Substitutions in a minibinder against mRNA interferase

The target is mRNA interferase.

Target sequence: MVARRYVPERGDIVWLDFEPTRGHEQGGKRPALVVSRRIYNAKTGLALVCPITSRSKGYGFEVALTASGGIQGVVLSDHVRTLDWRVRHAAYIESVDTTVIDEVEAKLRTLIEA

Starting binder sequence: SIRRRLARAALRVFRRNARTSAARRYVRRAERESRSGRGDSMKLIFLAGVLFPELSEAFDRFFRSR

A model of the two together, with the target as the first chain:
């Protein structure tokens, strides 16, 4: 059976592989929220993502994930990046509640319109 | 680069479809940054498609046709 390839979709939390840096702990897999839509991600091989961290610092651009038993922490909406999701071996974890992705988009809008 | 050429082509489509002052200002800014080579051109394109409804529609048409 040929395995079906996952394509990141807006609102998905995914694992992404980041190269470990010399002398640092295992960089390995890190979670991120996909903010770009699947059709664009599929066509380009790229995705726009915001990293997720377990360590909240109380910054205004942090968006808390809902405590539904999945990935915990905050989305760093101001750390938005474009990356190659195939090279980073994006792997699906779960999809967020729509309120989470809507809030991230609202914070991104304030950065653009300021 | 090929990505920069793709980004500029998409931005030309966006310029034709921007109907609000905010969208027009964003597209002009993105075009300037794309030409200078500063910033991530695909980030600017994806953000336009996320944040501005009229550009989201243009973005869909552009990528559907490619």
């Amino acid at each position: 059976m040929v395995a079906r390839r996952y394509v990141p979709e807006r609102g998905d939390i995914v694992w992404l592989d980041f190269e470990p840096t010399r002398g640092h702990e295992q960089g390995g897999k890190r979670p991120a929220l996909v903010v770009s839509r699947r059709i664009y991600n599929a066509k380009t091989g790229l995705a726009l993502v915001c990293p997720i961290t377990s360590r909240s610092k109380g910054y205004g651009f942090e968006v808390a994930l809902t405590a539904s038993g999945g990935i915990q922490g905050v989305v760093l909406s101001d750390h938005v990046r474009t990356l190659d999701w195939r090279v980073r071996h994006a792997a699906y974890i779960e999809s967020v509640d729509t309120t989470v992705i809507d809030e991230v988009e609202a914070k991104l809008r304030t950065l653009i319109e300021a | 680069s090929i990505r920069r050429r793709l980004a500029r082509a998409a931005l030309r489509v966006f310029r034709r479809n921007a109907r609000t002052s905010a969208a027009r200002r964003y597209v002009r800014r993105a075009e300037r940054e794309s030409r200078s080579g500063r910033g991530d051109s695909m980030k600017l394109i994806f953000l336009a498609g996320v944040l501005f409804p009229e550009l989201s529609e243009a973005f869909d048409r552009f990528f559907r046709s490619r």

Every verdict on binding here, like every structure, comes from prediction rather than measurement.

1. Y26R+F59D changes two aromatic residues of the starting binder: Tyr26 in helix 2, which rests on target Ile112, and Phe59 in helix 4, which rests on target Tyr40. Predicted affinity decreases, and the starting design remains the current lead. The mutant has no reliable modelled pose. Both substitutions put a charge where a ring met a largely nonpolar side chain, so either could be responsible.

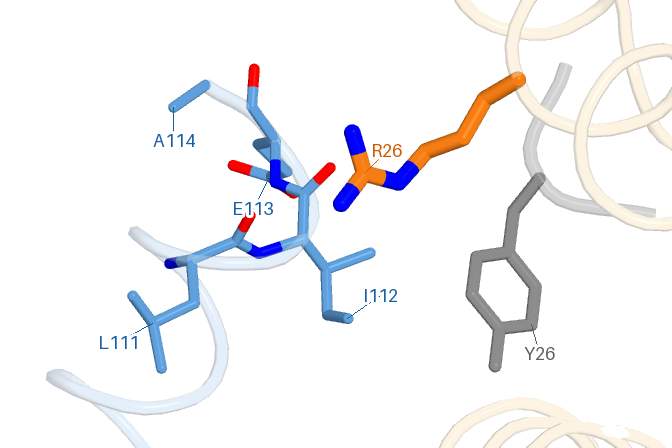
Y26R laid onto the earlier design's pose, with the old side chain in gray, the new one in orange, and target Leu111, Ile112, Glu113 and Ala114 in blue. Only one of the repeated predictions is pictured each time, with dashes for its possible hydrogen bonds; only those that persist from model to model count as bonds in the text.

2. S56D+F59L+R66Q alters helix 4 and the binder's tail. Ser56 hydrogen-bonds to target Arg37 and, through its backbone, to target Tyr40. Phe59 lies against that tyrosine, and Arg66 grazes target Lys43. Predicted affinity rises sharply, and this mutant becomes the current lead. Asp56 forms a salt bridge with Arg37 and adds a hydrogen bond to Tyr40, while Leu59 and Gln66 keep their predecessors' contacts. Elsewhere in the binder, Phe52 leaves target Ile112, Asp60 loses its hydrogen bond to Tyr40, and Arg64 approaches the like-charged Arg37. The new charge pair plausibly outweighs these costs, although its effect is not isolated.

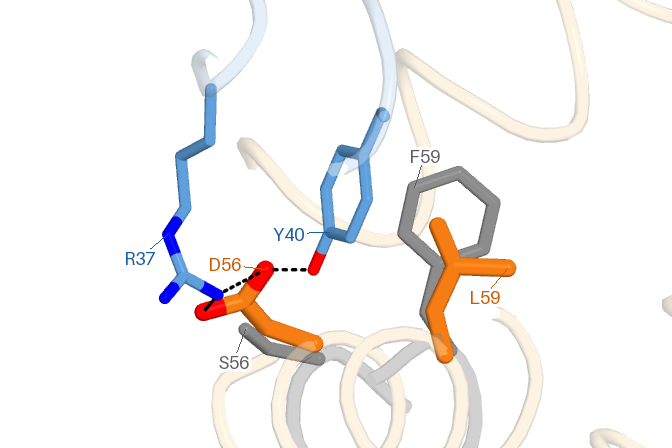
S56D+F59L beside target Arg37 and Tyr40.

3. F46Y+L47Y+Q66I changes helix 3 and the tail. Binder Phe46 sits among target Ser36, Tyr40, Thr44, Leu46, Ala47 and Leu48. Binder Leu47 meets target Leu48 and Leu108, and Gln66 brushes target Lys43. The mutant scores far below the current lead and cannot be placed on the target with confidence. The two tyrosines may bring more bulk and polarity than this mostly hydrophobic surface accepts.

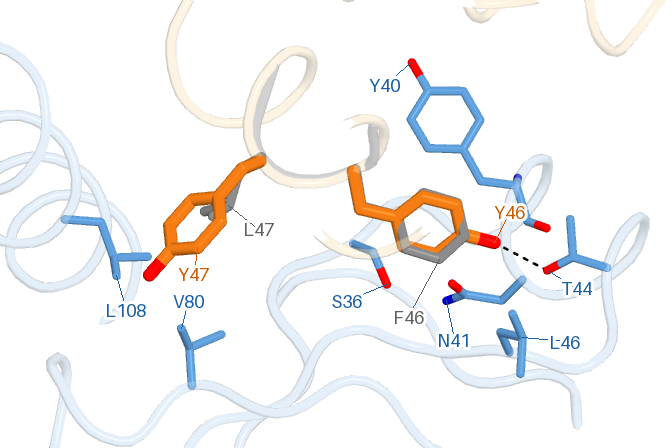
F46Y+L47Y among target residues including Tyr40, Thr44, Leu46, Val80 and Leu108.

4. K43I+F46H replaces two helix 3 residues: Lys43, which lies against target Val80 and hydrogen-bonds to its backbone and to target Thr82, and Phe46 in its pocket. Predicted affinity falls steeply, so the current lead stands. No dependable pose emerges. Isoleucine cannot donate a side-chain hydrogen bond, and histidine is smaller and more polar than phenylalanine, so both attachments may suffer.

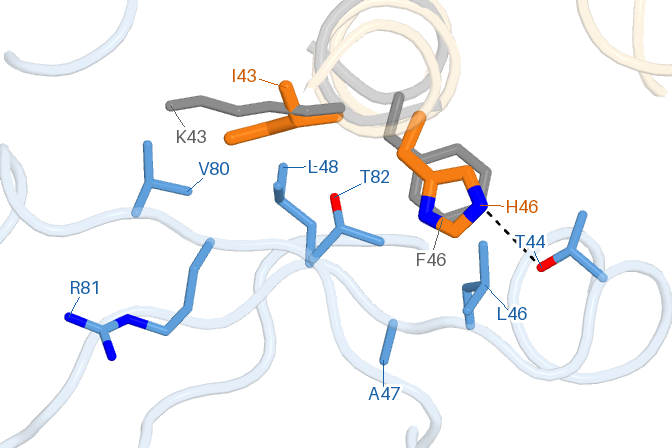
K43I+F46H near target Thr44, Leu46, Leu48, Val80 and Thr82.

5. R3E+F46Y reverses the charge of binder Arg3, which leans on target Leu46 from helix 1, and adds a hydroxyl to the pocket-filling Phe46. There is a large decrease in predicted affinity, and neither substitution is kept. The binding geometry is uncertain. Both mutants containing F46Y fare badly, which suggests that the pocket has no good place for the hydroxyl, but Glu3 could also be repelled by nearby target Asp84.

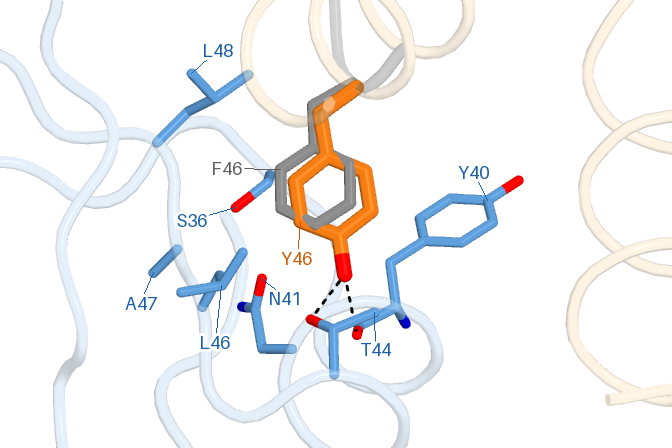
F46Y surrounded by target Ser36, Tyr40, Asn41, Thr44, Leu46, Ala47 and Leu48.

6. S21P replaces a serine in binder helix 2 that has no lasting contact with the target. Predicted affinity increases, and Pro21 joins the current lead. The proline makes no steady contact either, but binder Arg3 gains a salt bridge with target Asp84. Proline restricts the backbone and might steady the fold, though local contacts do not explain the gain.

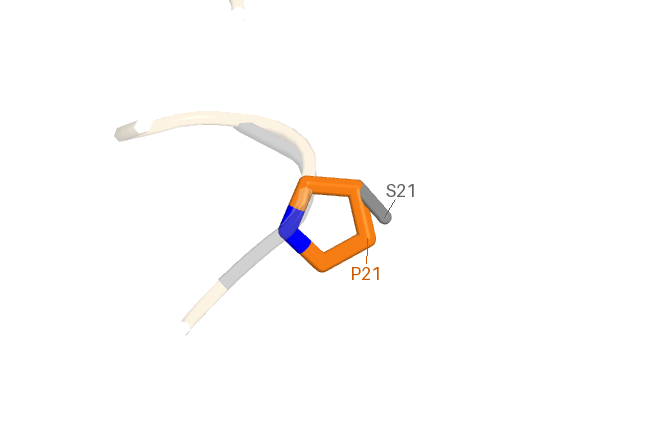
S21P, with no target residue close enough to be drawn.

7. L6V+D40T+L59M spans three parts of the binder. Leu6 in helix 1 just reaches target Thr44, Asp40 in a loop skims target Thr82, and Leu59 rests on target Tyr40. This mutant scores far below the current lead and is set aside. Val6 still grazes Thr44 and Met59 still meets Tyr40, while Thr40 has no persistent partner. Such small contact changes do not account for the loss, which may arise within the binder's own fold.

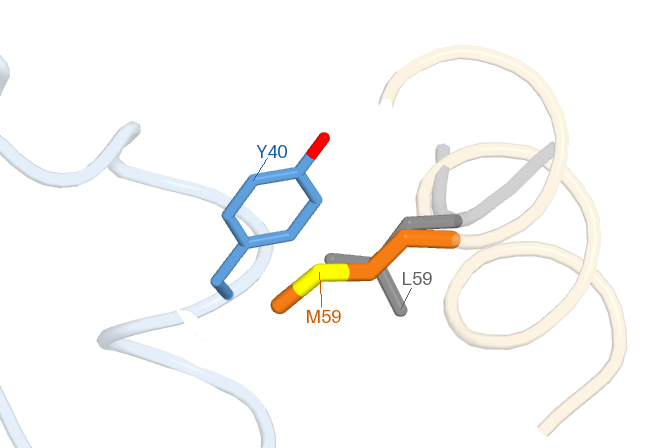
L59M against target Tyr40.

8. F14A+F52Y changes binder Phe14, a helix 1 residue without steady target contact, and Phe52, a loop residue in glancing contact with target Glu113. The mutant scores above the current lead and takes its place. Tyr52 lies against Glu113 and hydrogen-bonds to it, while Ala14 stays off the interface. Binder Arg3 also gains a hydrogen bond to the backbone of target Thr44, and binder Met42 settles against that threonine. A hydroxyl suits an acidic neighbor, making F52Y the likelier contributor, but F14A may share the credit.

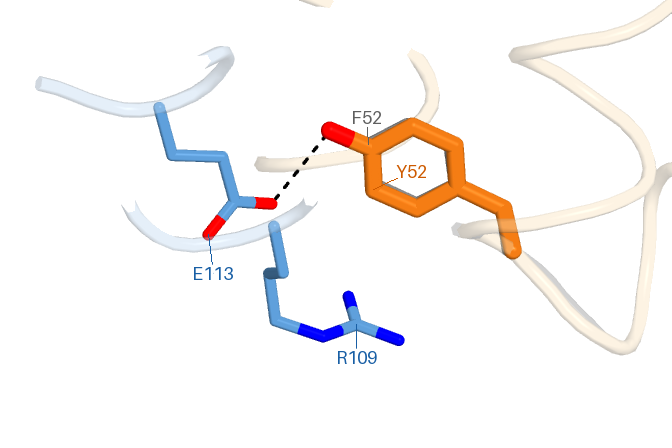
F52Y beside target Arg109 and Glu113.

9. Y26F+M42N+D56G affects three binder helices. Tyr26 contacts target Ile112, Met42 in helix 3 covers target Thr44 and Leu46, and Asp56 bonds to target Arg37 and Tyr40. Predicted affinity decreases greatly, leaving the current lead in place. Phe26 retains Ile112, but Asn42 holds only Leu46, and Gly56 offers just a backbone hydrogen bond to Arg37. Binder Phe63 picks up target Ile39, and binder Arg64 is no longer close to Arg37. The lost salt bridge, reduced packing and glycine's weak helix propensity probably outweigh those gains.

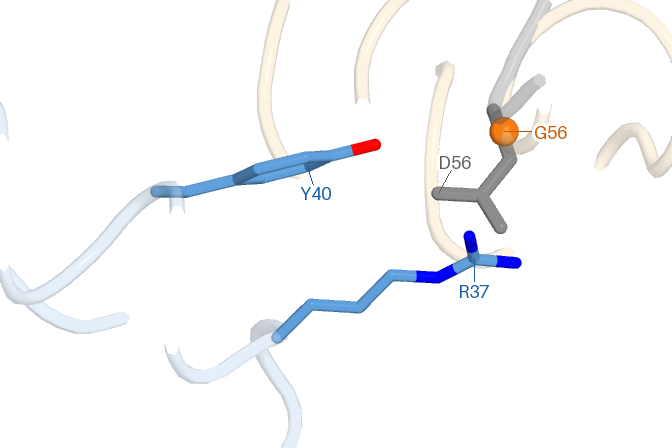
D56G next to target Arg37 and Tyr40.

10. F46S+R64V+Q66M replaces the binder's pocket residue Phe46, its helix 4 residue Arg64, which touches target Ile39 near Arg37, and its terminal Gln66, which brushes target Lys43. A large fall in predicted affinity follows, and the mutant is dropped. Ser46 reaches only target Tyr40 and Leu48. Val64 keeps the Ile39 contact, Met66 remains peripheral, and binder Asp56 now also presses against Arg37. Leaving much of the pocket empty likely costs more than removing a charge repulsion saves.

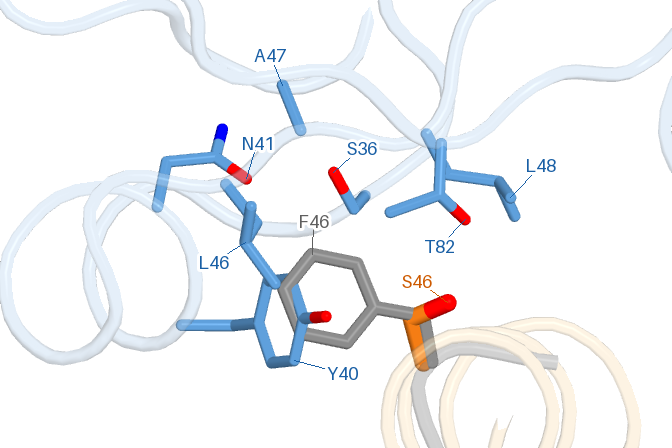
F46S among target residues including Ser36, Tyr40, Leu46, Ala47 and Leu48.

11. F46I+F63I exchanges two binder rings for isoleucine: Phe46 in the pocket, and Phe63 in helix 4, which lies across target Tyr40, Lys43 and Thr44. The mutant scores far below the current lead, which is retained. Modelling yields no trustworthy pose. A shorter, branched side chain probably cannot reproduce a ring's broad contact, though the two positions' shares are unknown.

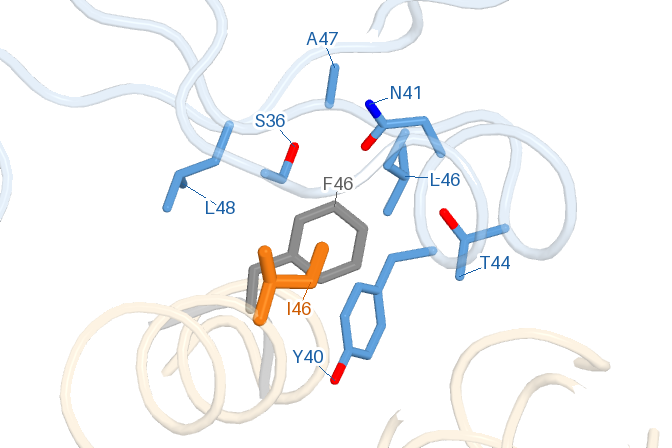
F46I with target Ser36, Tyr40, Asn41, Thr44, Leu46, Ala47 and Leu48.

12. R29L+L47E+L59K redistributes charge on the binder. Arg29 in helix 2 hydrogen-bonds to the backbone of target Ile112, while Leu47 and Leu59 contact target Leu48 and Tyr40, respectively. Predicted affinity falls heavily, and none of the three is carried forward. The new contacts cannot be reliably assigned. Burying charges in place of leucines is expected to be costly, and Leu29 lacks arginine's side-chain hydrogen-bond donors.

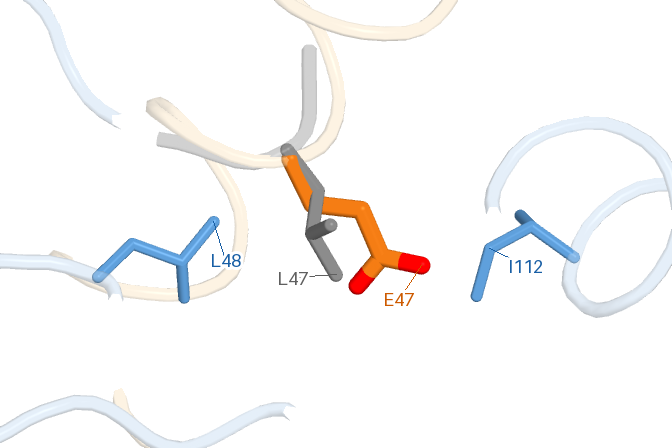
L47E laid onto the earlier design's pose, near target Leu48 and Ile112.

13. Y26Q+Q66E changes binder Tyr26, seated on target Ile112, and Gln66, at the fringe of target Lys43. Predicted affinity decreases sharply, and the current lead is unchanged. The mutant's placement is uncertain. Because the tail contributes so little contact, loss of the ring over Ile112 is the more plausible cause.

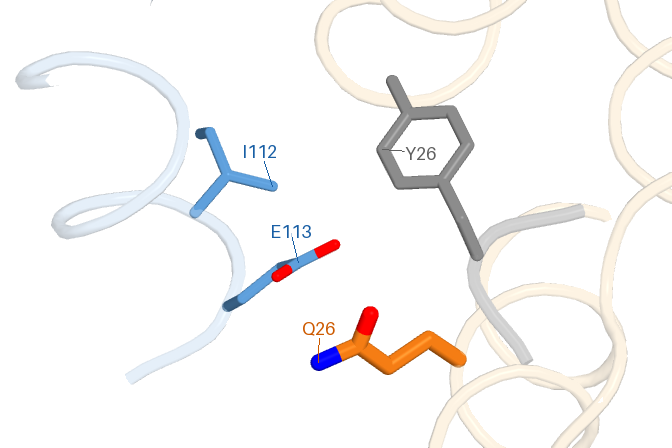
Y26Q laid onto the earlier design's pose, beside target Ile112 and Glu113.

14. Y26R alone replaces the binder ring that rests on target Ile112. The mutant scores far below the current lead and is not kept. The pose shifts, with Arg26 hydrogen-bonding to the backbone of target Leu111 and Ala114, and binder Arg19 and Thr20 engaging target Glu113 and Ala114. Meanwhile, binder Arg29 loses its bond to Ile112, and Met42 leaves target Thr44 and Leu46. This single substitution suggests that nonpolar packing at position 26 helps hold the wider interface in register, which the new hydrogen bonds do not.

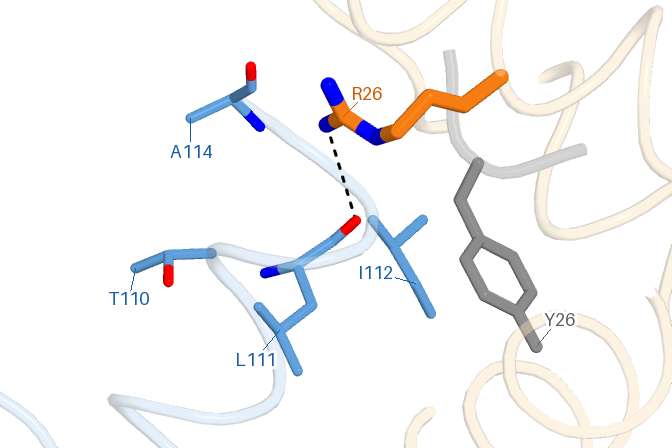
Y26R with the old binder laid onto the new pose, near target Thr110, Leu111, Ile112 and Ala114.

15. M42I+L59V puts beta-branched residues in place of binder Met42, which spans target Thr44 and Leu46, and Leu59, which meets target Tyr40. Predicted affinity falls by a wide margin, so the current lead stays. Ile42 touches only Leu46, Val59 keeps Tyr40, and binder Lys43 loses its packing against target Val80. Shorter reach and a poorer fit to helical backbones may both contribute, even though the replacements are hydrophobic.

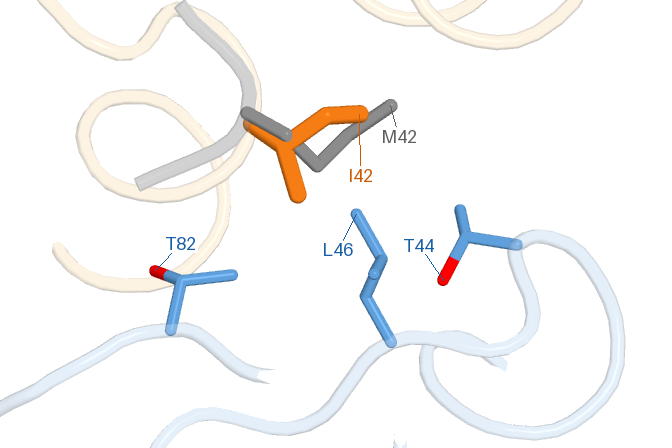
M42I near target Thr44, Leu46 and Thr82.

16. Y52F+D56I+Q66G changes binder Tyr52, hydrogen-bonded to target Glu113, Asp56, paired with target Arg37 and Tyr40, and Gln66, lightly touching target Lys43. The mutant scores far below the current lead and is discarded. No reliable complex is modelled. Phe52 and Ile56 lack the polar groups that made those bonds, a likely reason for the loss, though neither is tested alone.

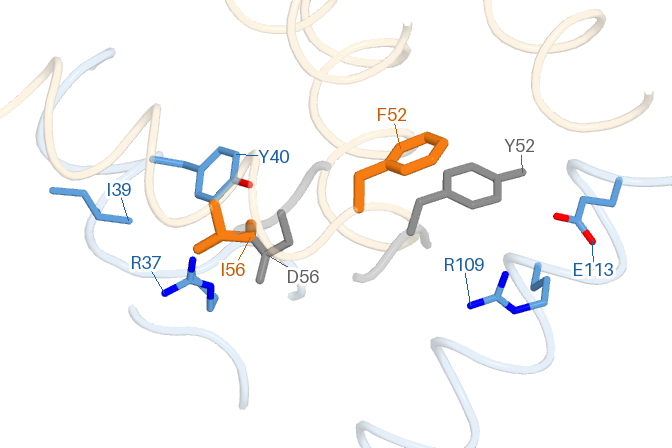
Y52F+D56I laid onto the earlier design's pose, with target Arg37, Ile39, Tyr40, Arg109 and Glu113.

The best design overall is mutant 8, which carries F14A+S21P+F52Y+S56D+F59L+R66Q relative to the start. Its predicted affinity is far above that of the starting binder, and its interface is modelled with confidence.

Final binder sequence: SIRRRLARAALRVARRNARTPAARRYVRRAERESRSGRGDSMKLIFLAGVLYPELDEALDRFFRSQ

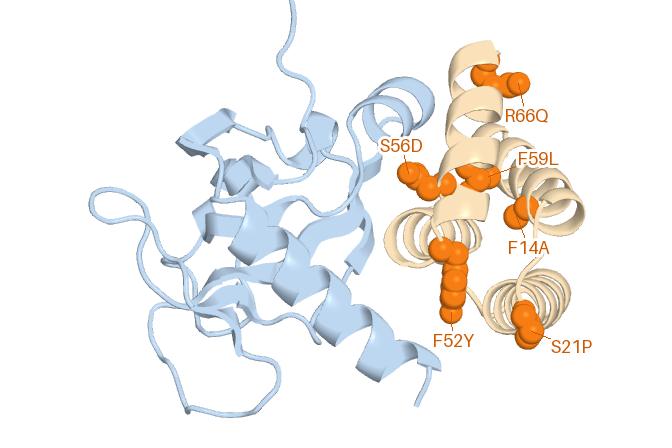
The whole final complex, with the target in pale blue, the binder in pale orange, and side chains that differ from the start as orange spheres.

The predictions favor a hydrophobic center on binder helix 3. Phe46 fills the pocket lined by target Ser36, Tyr40, Thr44, Leu46, Ala47 and Leu48, and every mutant replacing it scores far lower, though always with other substitutions present. Around it, Met42 reaches target Thr44 and Leu46, Leu47 meets target Leu48, and Val50 and Leu51 lie along the target helix from Glu105 to Ile112. On the flanks, the favored side chains are tyrosine at 26 against target Ile112, and leucine at 59 and phenylalanine at 63 against target Tyr40.

At the rim, the predictions favor matched polar groups: binder Asp56 and Asp60 opposite target Arg37, Arg3 opposite target Asp84, Tyr52 opposite target Glu113, and Arg29 and Lys43 donating hydrogen bonds to the target backbone. They disfavor arginine at 26 most directly. The combined substitutions also argue against charges at 47 and 59, smaller or more polar residues at 46, beta-branched residues at 42 and 59, and loss of the carboxylate at 56.